Interviewer: How does the starting design, a nanobody against the fungal calcium-binding protein caltractin, sit on its target? Both chains are numbered sequentially.

Target: MMTNVKSYKASKNTSSKPRRNELTAEQKQEIREAFDLFDTDGSGTIDLKELKVAMRALGFEPKKDEVKKLIAEIDKNGSGTIDFNEFLELMTAKMEEILKAFRLFDDDNTGKISFKNLKRVAKELGENLTDEEIQEMIDEADKDGDGEINEEEFLRVMKKTSLY

Starting nanobody: EVQLVESGGGLVQPGGSLRLSCAASGRHAGFYIYGWFRQAPGQEREFVALIFLTPDNTDYSDSAKGRFTISRDNAKNTVYLQMNSLKPEDTGVYFCAAERVLSSGGVYWGQGTQVTVSS

Modelled complex:
Amino acid sequence: MMTNVKSYKASKNTSSKPRRNELTAEQKQEIREAFDLFDTDGSGTIDLKELKVAMRALGFEPKKDEVKKLIAEIDKNGSGTIDFNEFLELMTAKMEEILKAFRLFDDDNTGKISFKNLKRVAKELGENLTDEEIQEMIDEADKDGDGEINEEEFLRVMKKTSLY
Amino acid sequence: EVQLVESGGGLVQPGGSLRLSCAASGRHAGFYIYGWFRQAPGQEREFVALIFLTPDNTDYSDSAKGRFTISRDNAKNTVYLQMNSLKPEDTGVYFCAAERVLSSGGVYWGQGTQVTVSS
């Protein structure tokens, strides 16, 4: 049984602990660059029609349903546009959600998902993965070939996940 | 990869309830994120509910919040959608979807089950 269940008071943006799990300066700059690609008139806003393409510039593969959900959360007053602060908050929340999933695996806080981490989670979820199957999951995500999955590799893979 | 089979759809009166099931078969079904989507005639498919690896990590569309509950039973590899207080606008084909964590592969879809809410 999975025992890493946490009670969240507010879903995706809850950080009630005094920890600094913020995006790096490089990640924030990437978000700025993606926004600027679509703010062609320099107004400081982009059309919500461009949200899907802006997310793709950041490496996400959002589906139409995900984009509709995000637009509904942002555009409550019907402006049809998003400014940089709104875009930054949205992408930060999305990336932090993925990093919370990373911590489900990295319960020993090494900053990497190890073979042992995956084996533990598989057992908690009731899956009888073979050692070979676990290694295949690592190999699929492990771009730098060090045998474990760091946060950057995890983000890269999970950004392309359509349901999450 | 997994194969998904939905069941539990049917005809129900407004205000009624239905429980949809999605039976997942295949390797590593517990490592999948599951979702329910629906499609009314002439409409695009829309998100209804999502459940991550653990039972308490869920998300809902605005139209589903407060009326629908997604859950999963890993021992049976089955995902459920409990639908209460049904309205005619909930009518449509309901699809189960699954995507494996740590995979760059695509989404697996079921065949769908029809839900009709009418007098």

Designer: Its CDR1 residue Phe31 rests among the target's Phe105, Leu118, Val121, Ala122, Leu125 and Met137, with CDR2's Leu53 alongside. CDR2 and CDR3 meet the target's tail, Thr161 to Tyr164, while the framework reaches the helix around target Lys68. All structures and binding effects here are predicted, not measured.

Interviewer: What happens with tyrosine in place of Phe31 and leucine in place of Glu99?

Designer: This variant is a far poorer predicted binder, with no reliable pose. Tyrosine brings a hydroxyl into greasy surroundings, and leucine cannot make the hydrogen bonds from CDR3's Glu99 to the backbone of target Ser162 and Leu163. Either could be responsible.

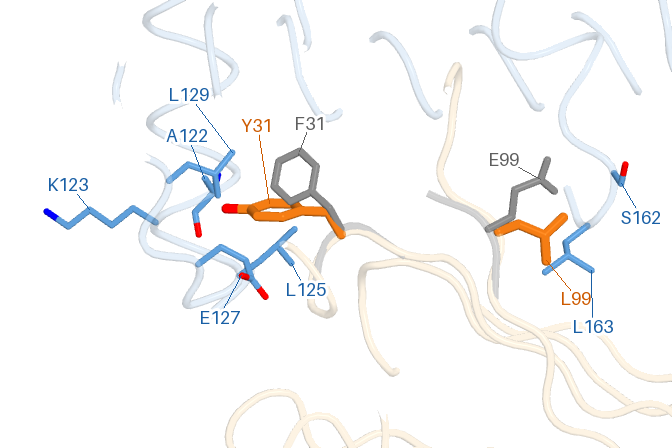
Tyrosine in place of Phe31 and leucine in place of Glu99, overlaid on the earlier pose near target Leu125, Ser162 and Leu163, with old side chains gray, new ones orange and target residues blue. The close-ups each come from a single predicted structure, whose polar contacts are dashed; only those that persist from model to model count as bonds in the text.

Interviewer: And tyrosine in place of Gly30, valine in place of Phe52 and isoleucine in place of Val101?

Designer: The calculation strongly favors this variant, which becomes the template, the design that further mutations build on. Tyr30 trades glycine's backbone hydrogen bond to target Glu127 for contact with target Met137. Val52 keeps target Tyr164 but loses Ala101, while Ile101 in CDR3 retains target Phe105 and adds Met158. Fuller hydrophobic packing may explain the gain, though no mutation is isolated.

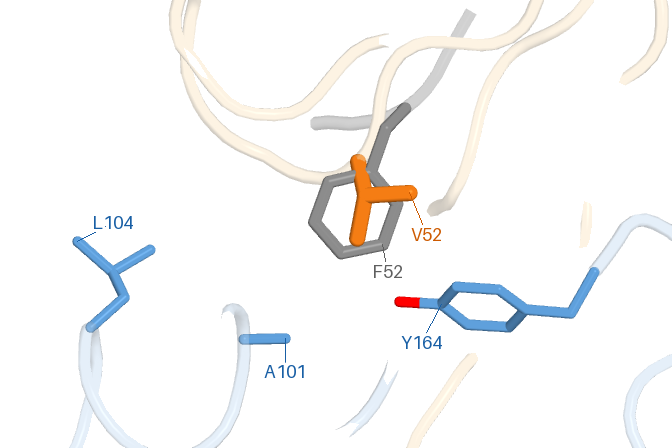
Valine in place of Phe52, with target Ala101, Leu104 and Tyr164.

Interviewer: What about phenylalanine in place of Tyr32, valine in place of Thr54 and threonine in place of Ser104?

Designer: Expect a weaker binder, so the template stays. Position 32 has no lasting contact either way, and Thr104 preserves serine's hydrogen bonds to target Glu140. Val54 extends from target Leu104 to Ala101, Phe105 and Leu125, but the pose shifts and the binder's Phe31 loses target Phe105, Leu118 and Leu125. Valine may be competing for that surface.

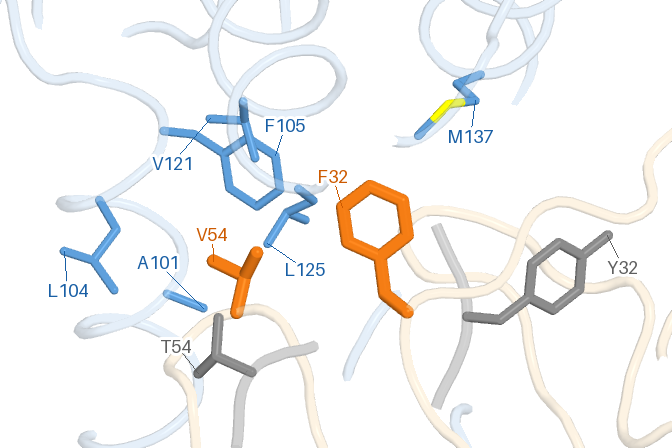
Valine in place of Thr54 and phenylalanine in place of Tyr32, with the old binder overlaid on the new pose near target Leu104, Phe105 and Leu125.

Interviewer: How do valine in place of Leu53 and arginine in place of Leu102 fare?

Designer: They are heavily disfavored, and no pose is dependable. In the template, Leu53 lies against target Leu104, Phe105 and Leu125, and CDR3's Leu102 against target Phe105, Met137 and Phe154. Valine may fall short, while arginine brings charge to a hydrophobic patch.

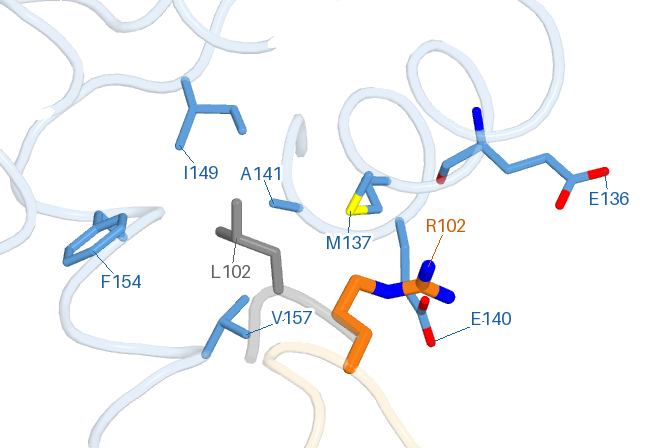
Arginine in place of Leu102, overlaid on the earlier pose near target Met137, Glu140 and Phe154.

Interviewer: Suppose CDR2 has glycine in place of Leu50 and glutamate in place of Asp59?

Designer: That is expected to be a much weaker binder. Glycine gives up leucine's packing against target Leu163 and Tyr164, and the binder's Ala97 also loses that leucine. Glu59, like aspartate, sits near the like-charged target Glu97. Lost support for the tail seems the likelier cause.

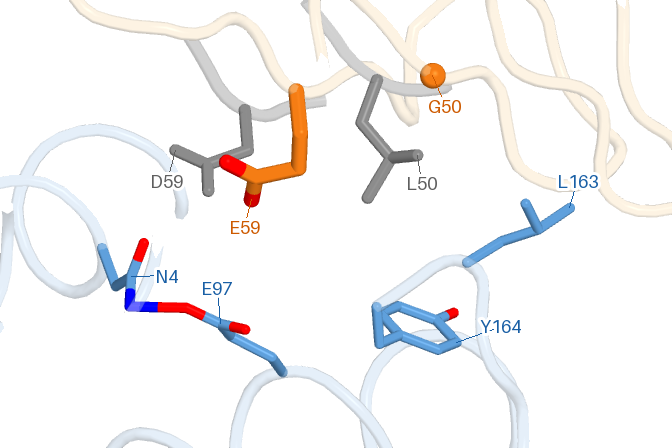
Glycine in place of Leu50 and glutamate in place of Asp59, with target Glu97, Leu163 and Tyr164.

Interviewer: What of proline in place of Phe31 and aspartate in place of Ser103?

Designer: The result is a far poorer predicted binder whose placement is uncertain. Proline probably cannot fill the aromatic ring's pocket. Ser103 in CDR3 hydrogen-bonds to target Glu140, which an aspartate could repel.

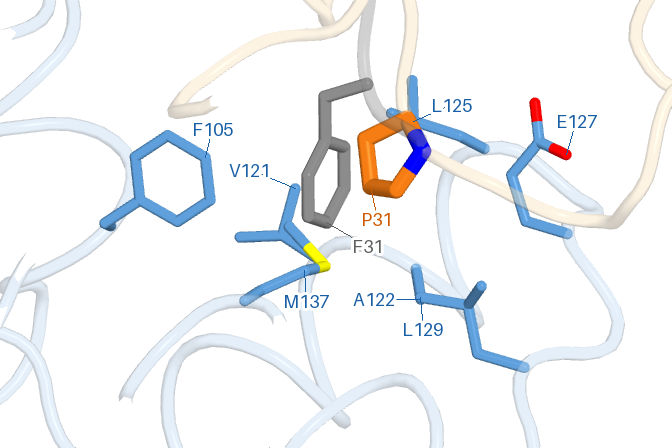
Proline in place of Phe31, with target Phe105, Val121, Leu125 and Met137.

Interviewer: And phenylalanine in place of Leu53, with lysine in place of Asp59?

Designer: The calculation strongly disfavors the pair and settles on no trustworthy pose. Lysine might seem a good partner for target Glu97, but phenylalanine may be too bulky where leucine meets target Leu104, Phe105 and Leu125. Their effects cannot be separated.

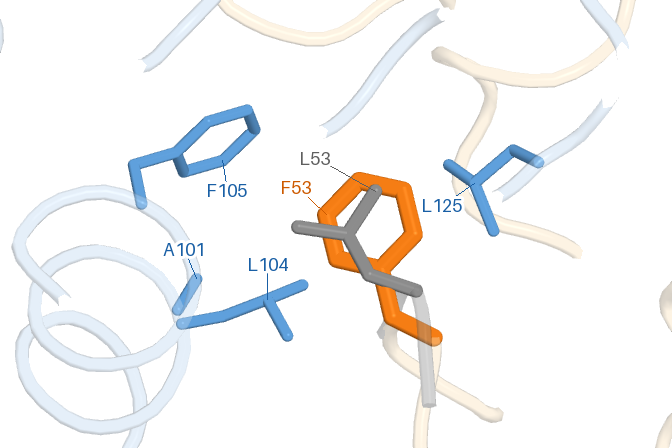
Phenylalanine in place of Leu53, with target Leu104, Phe105 and Leu125.

Interviewer: What comes of histidine in place of Tyr30 and glycine in place of Asp56?

Designer: A much weaker binder is expected, without a credible pose. The smaller, more polar histidine may cover target Met137 less well. Asp56 bonds to target Lys100 through backbone, which glycine retains, so added flexibility in CDR2 is another possible cost.

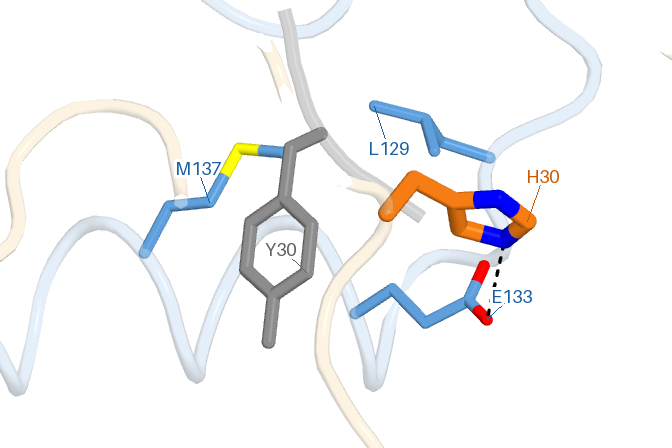
Histidine in place of Tyr30, with target Leu129, Glu133 and Met137.

Interviewer: How about tyrosine in place of Phe31, now with valine in place of Leu50?

Designer: This too is a far poorer predicted binder, with no reliable placement. Both variants carrying Tyr31 fare badly, suggesting its hydroxyl is unwelcome, though valine could also weaken the hold on target Leu163 and Tyr164.

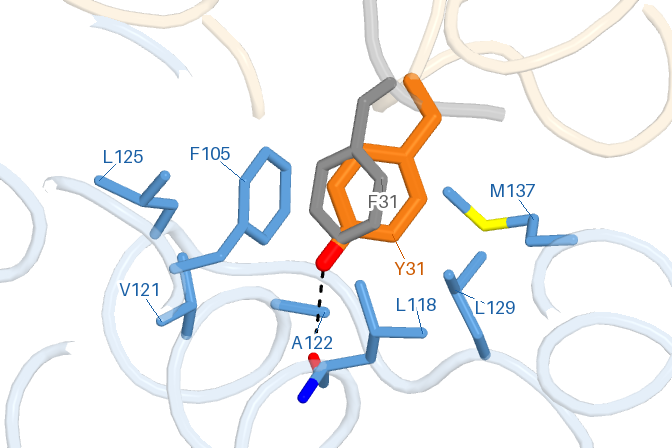
Tyrosine in place of Phe31, with target Phe105, Leu118, Val121 and Leu125.

Interviewer: What about lysine in place of Val52 and threonine in place of Ser104?

Designer: This variant is a better predicted binder and becomes the template. Lys52 still lies against target Tyr164, now hydrogen-bonds to its backbone, and forms a salt bridge with target Glu97. Thr104 loses serine's bonds to target Glu140, so lysine is the more plausible contributor. The binder's Tyr30 also gains target Glu127, Leu129 and Glu133.

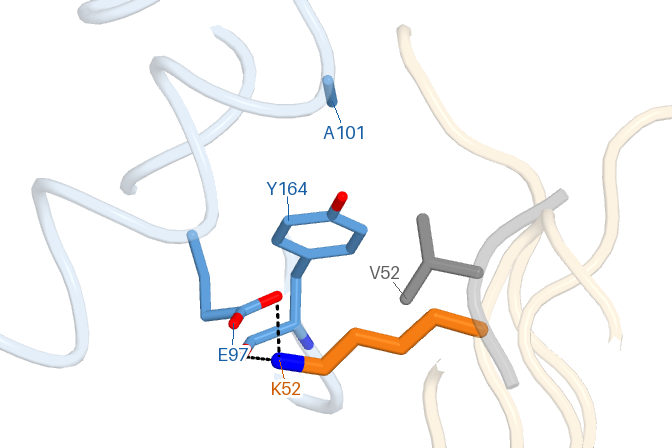
Lysine in place of Val52, with target Glu97, Ala101 and Tyr164.

Interviewer: And phenylalanine in place of Tyr32, with proline in place of Val107?

Designer: The calculation favors them, and both enter the template. Position 32 only grazes target Glu127 before and after, and proline meets target Leu163 as valine does, so their own contacts explain little. Proline may stiffen CDR3, where Glu99 gains a hydrogen bond to target Ser162 and Leu102 a backbone bond to target Thr161.

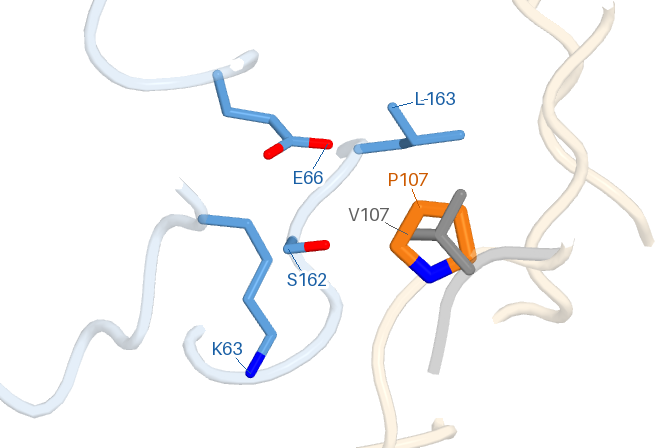
Proline in place of Val107, with target Lys63, Ser162 and Leu163.

Interviewer: What follows from tryptophan in place of Tyr30, proline in place of Ile101 and lysine in place of Gly106?

Designer: They give a far poorer predicted binder with no dependable pose. Tryptophan may crowd tyrosine's site on target Leu129, Glu133 and Met137. Proline could bend CDR3 and forfeit isoleucine's packing on target Phe105, Met137 and Met158, while lysine adds charge where glycine skims target Lys63. The blame cannot be assigned.

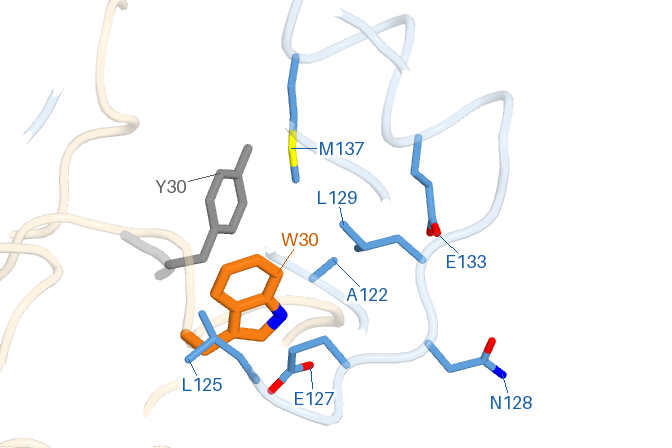
Tryptophan in place of Tyr30, with target Leu129, Glu133 and Met137.

Interviewer: How do histidine in place of Phe31 and threonine in place of Glu99 do?

Designer: The variant is expected to be a much weaker binder, and its pose is unresolved. Histidine keeps a ring but is polar for this pocket. Threonine is probably too short to reproduce glutamate's hydrogen bonds to target Ser162 and Leu163.

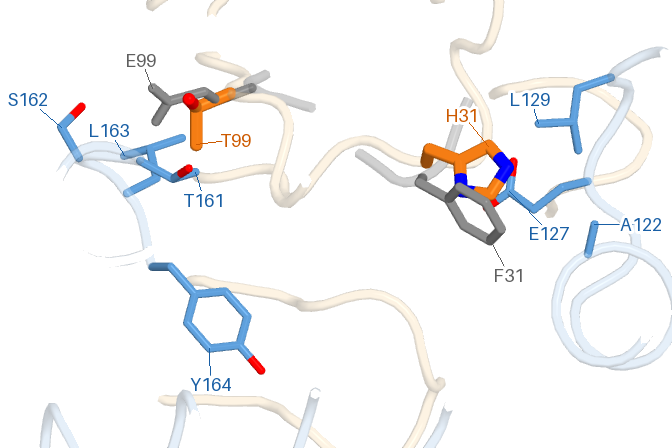
Histidine in place of Phe31 and threonine in place of Glu99, overlaid on the earlier pose near target Ala122, Leu129, Ser162 and Leu163.

Interviewer: What about asparagine in place of His28, methionine in place of Lys52 and isoleucine in place of Thr104?

Designer: These are strongly disfavored by the calculation. Position 28 in CDR1 stays marginal, near target Glu133, and Ile104 swaps contact with target Lys160 for a backbone bond to target Glu140. Met52 keeps target Tyr164 but loses the salt bridge to Glu97, which supports a role for lysine's charge without proving it.

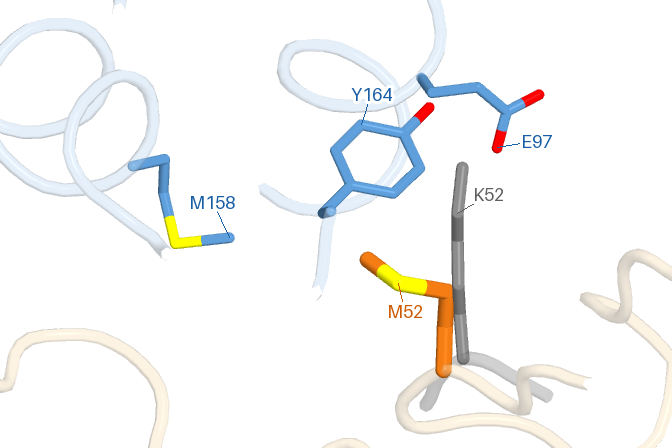
Methionine in place of Lys52, with target Glu97, Met158 and Tyr164.

Interviewer: And isoleucine in place of Leu50, with threonine in place of Ile101?

Designer: That is a poorer predicted binder, so the template stands. Ile50 keeps leucine's contact with target Leu163. Thr101 retains target Met158 and gains Tyr164 but loses Phe105 and Met137, and the binder's Arg100 loses its salt bridge to target Glu140. A small polar side chain seems ill suited here.

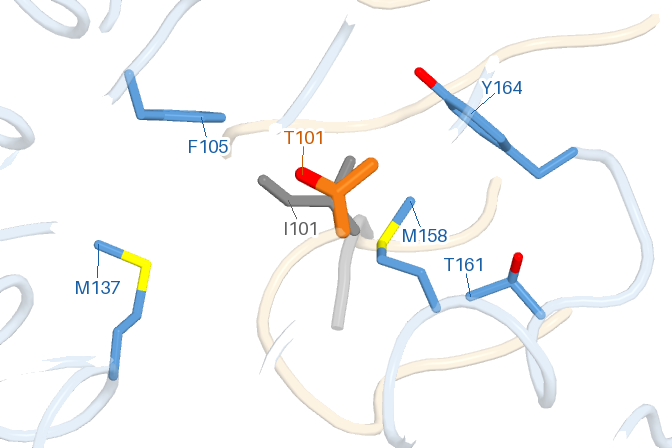
Threonine in place of Ile101, with target Phe105, Met137, Met158 and Tyr164.

Interviewer: Which design comes out best overall?

Designer: The template carrying Tyr30, Phe32, Lys52, Ile101, Thr104 and Pro107. It is a far better predicted binder than the start, with a confidently modelled interface.

Final nanobody: EVQLVESGGGLVQPGGSLRLSCAASGRHAYFFIYGWFRQAPGQEREFVALIKLTPDNTDYSDSAKGRFTISRDNAKNTVYLQMNSLKPEDTGVYFCAAERILSTGGPYWGQGTQVTVSS

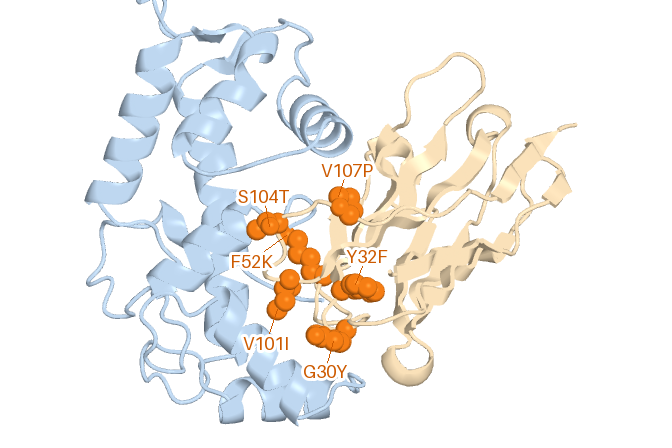
The whole final complex, with the target pale blue, the binder pale orange and side chains that differ from the start as orange spheres.

Interviewer: So what does this target want from a binder?

Designer: The predictions favor hydrophobic side chains of the right size on the target surface around Phe105, Leu125, Met137 and Phe154: the binder's Phe31, Leu53, Ile101 and Leu102, with Tyr30 at the edge. They also favor holding the target's tail, with Leu50 and Pro107 against its Leu163 and Glu99 hydrogen-bonding to its backbone. A long, positive side chain at binder position 52 can lie along target Tyr164 and pair with Glu97.

They disfavor variants that put polarity or charge into that hydrophobic core, resize Leu53, shrink Leu50, replace Glu99 or add packing that displaces Phe31. Since the mutations come in groups, each preference remains an inference.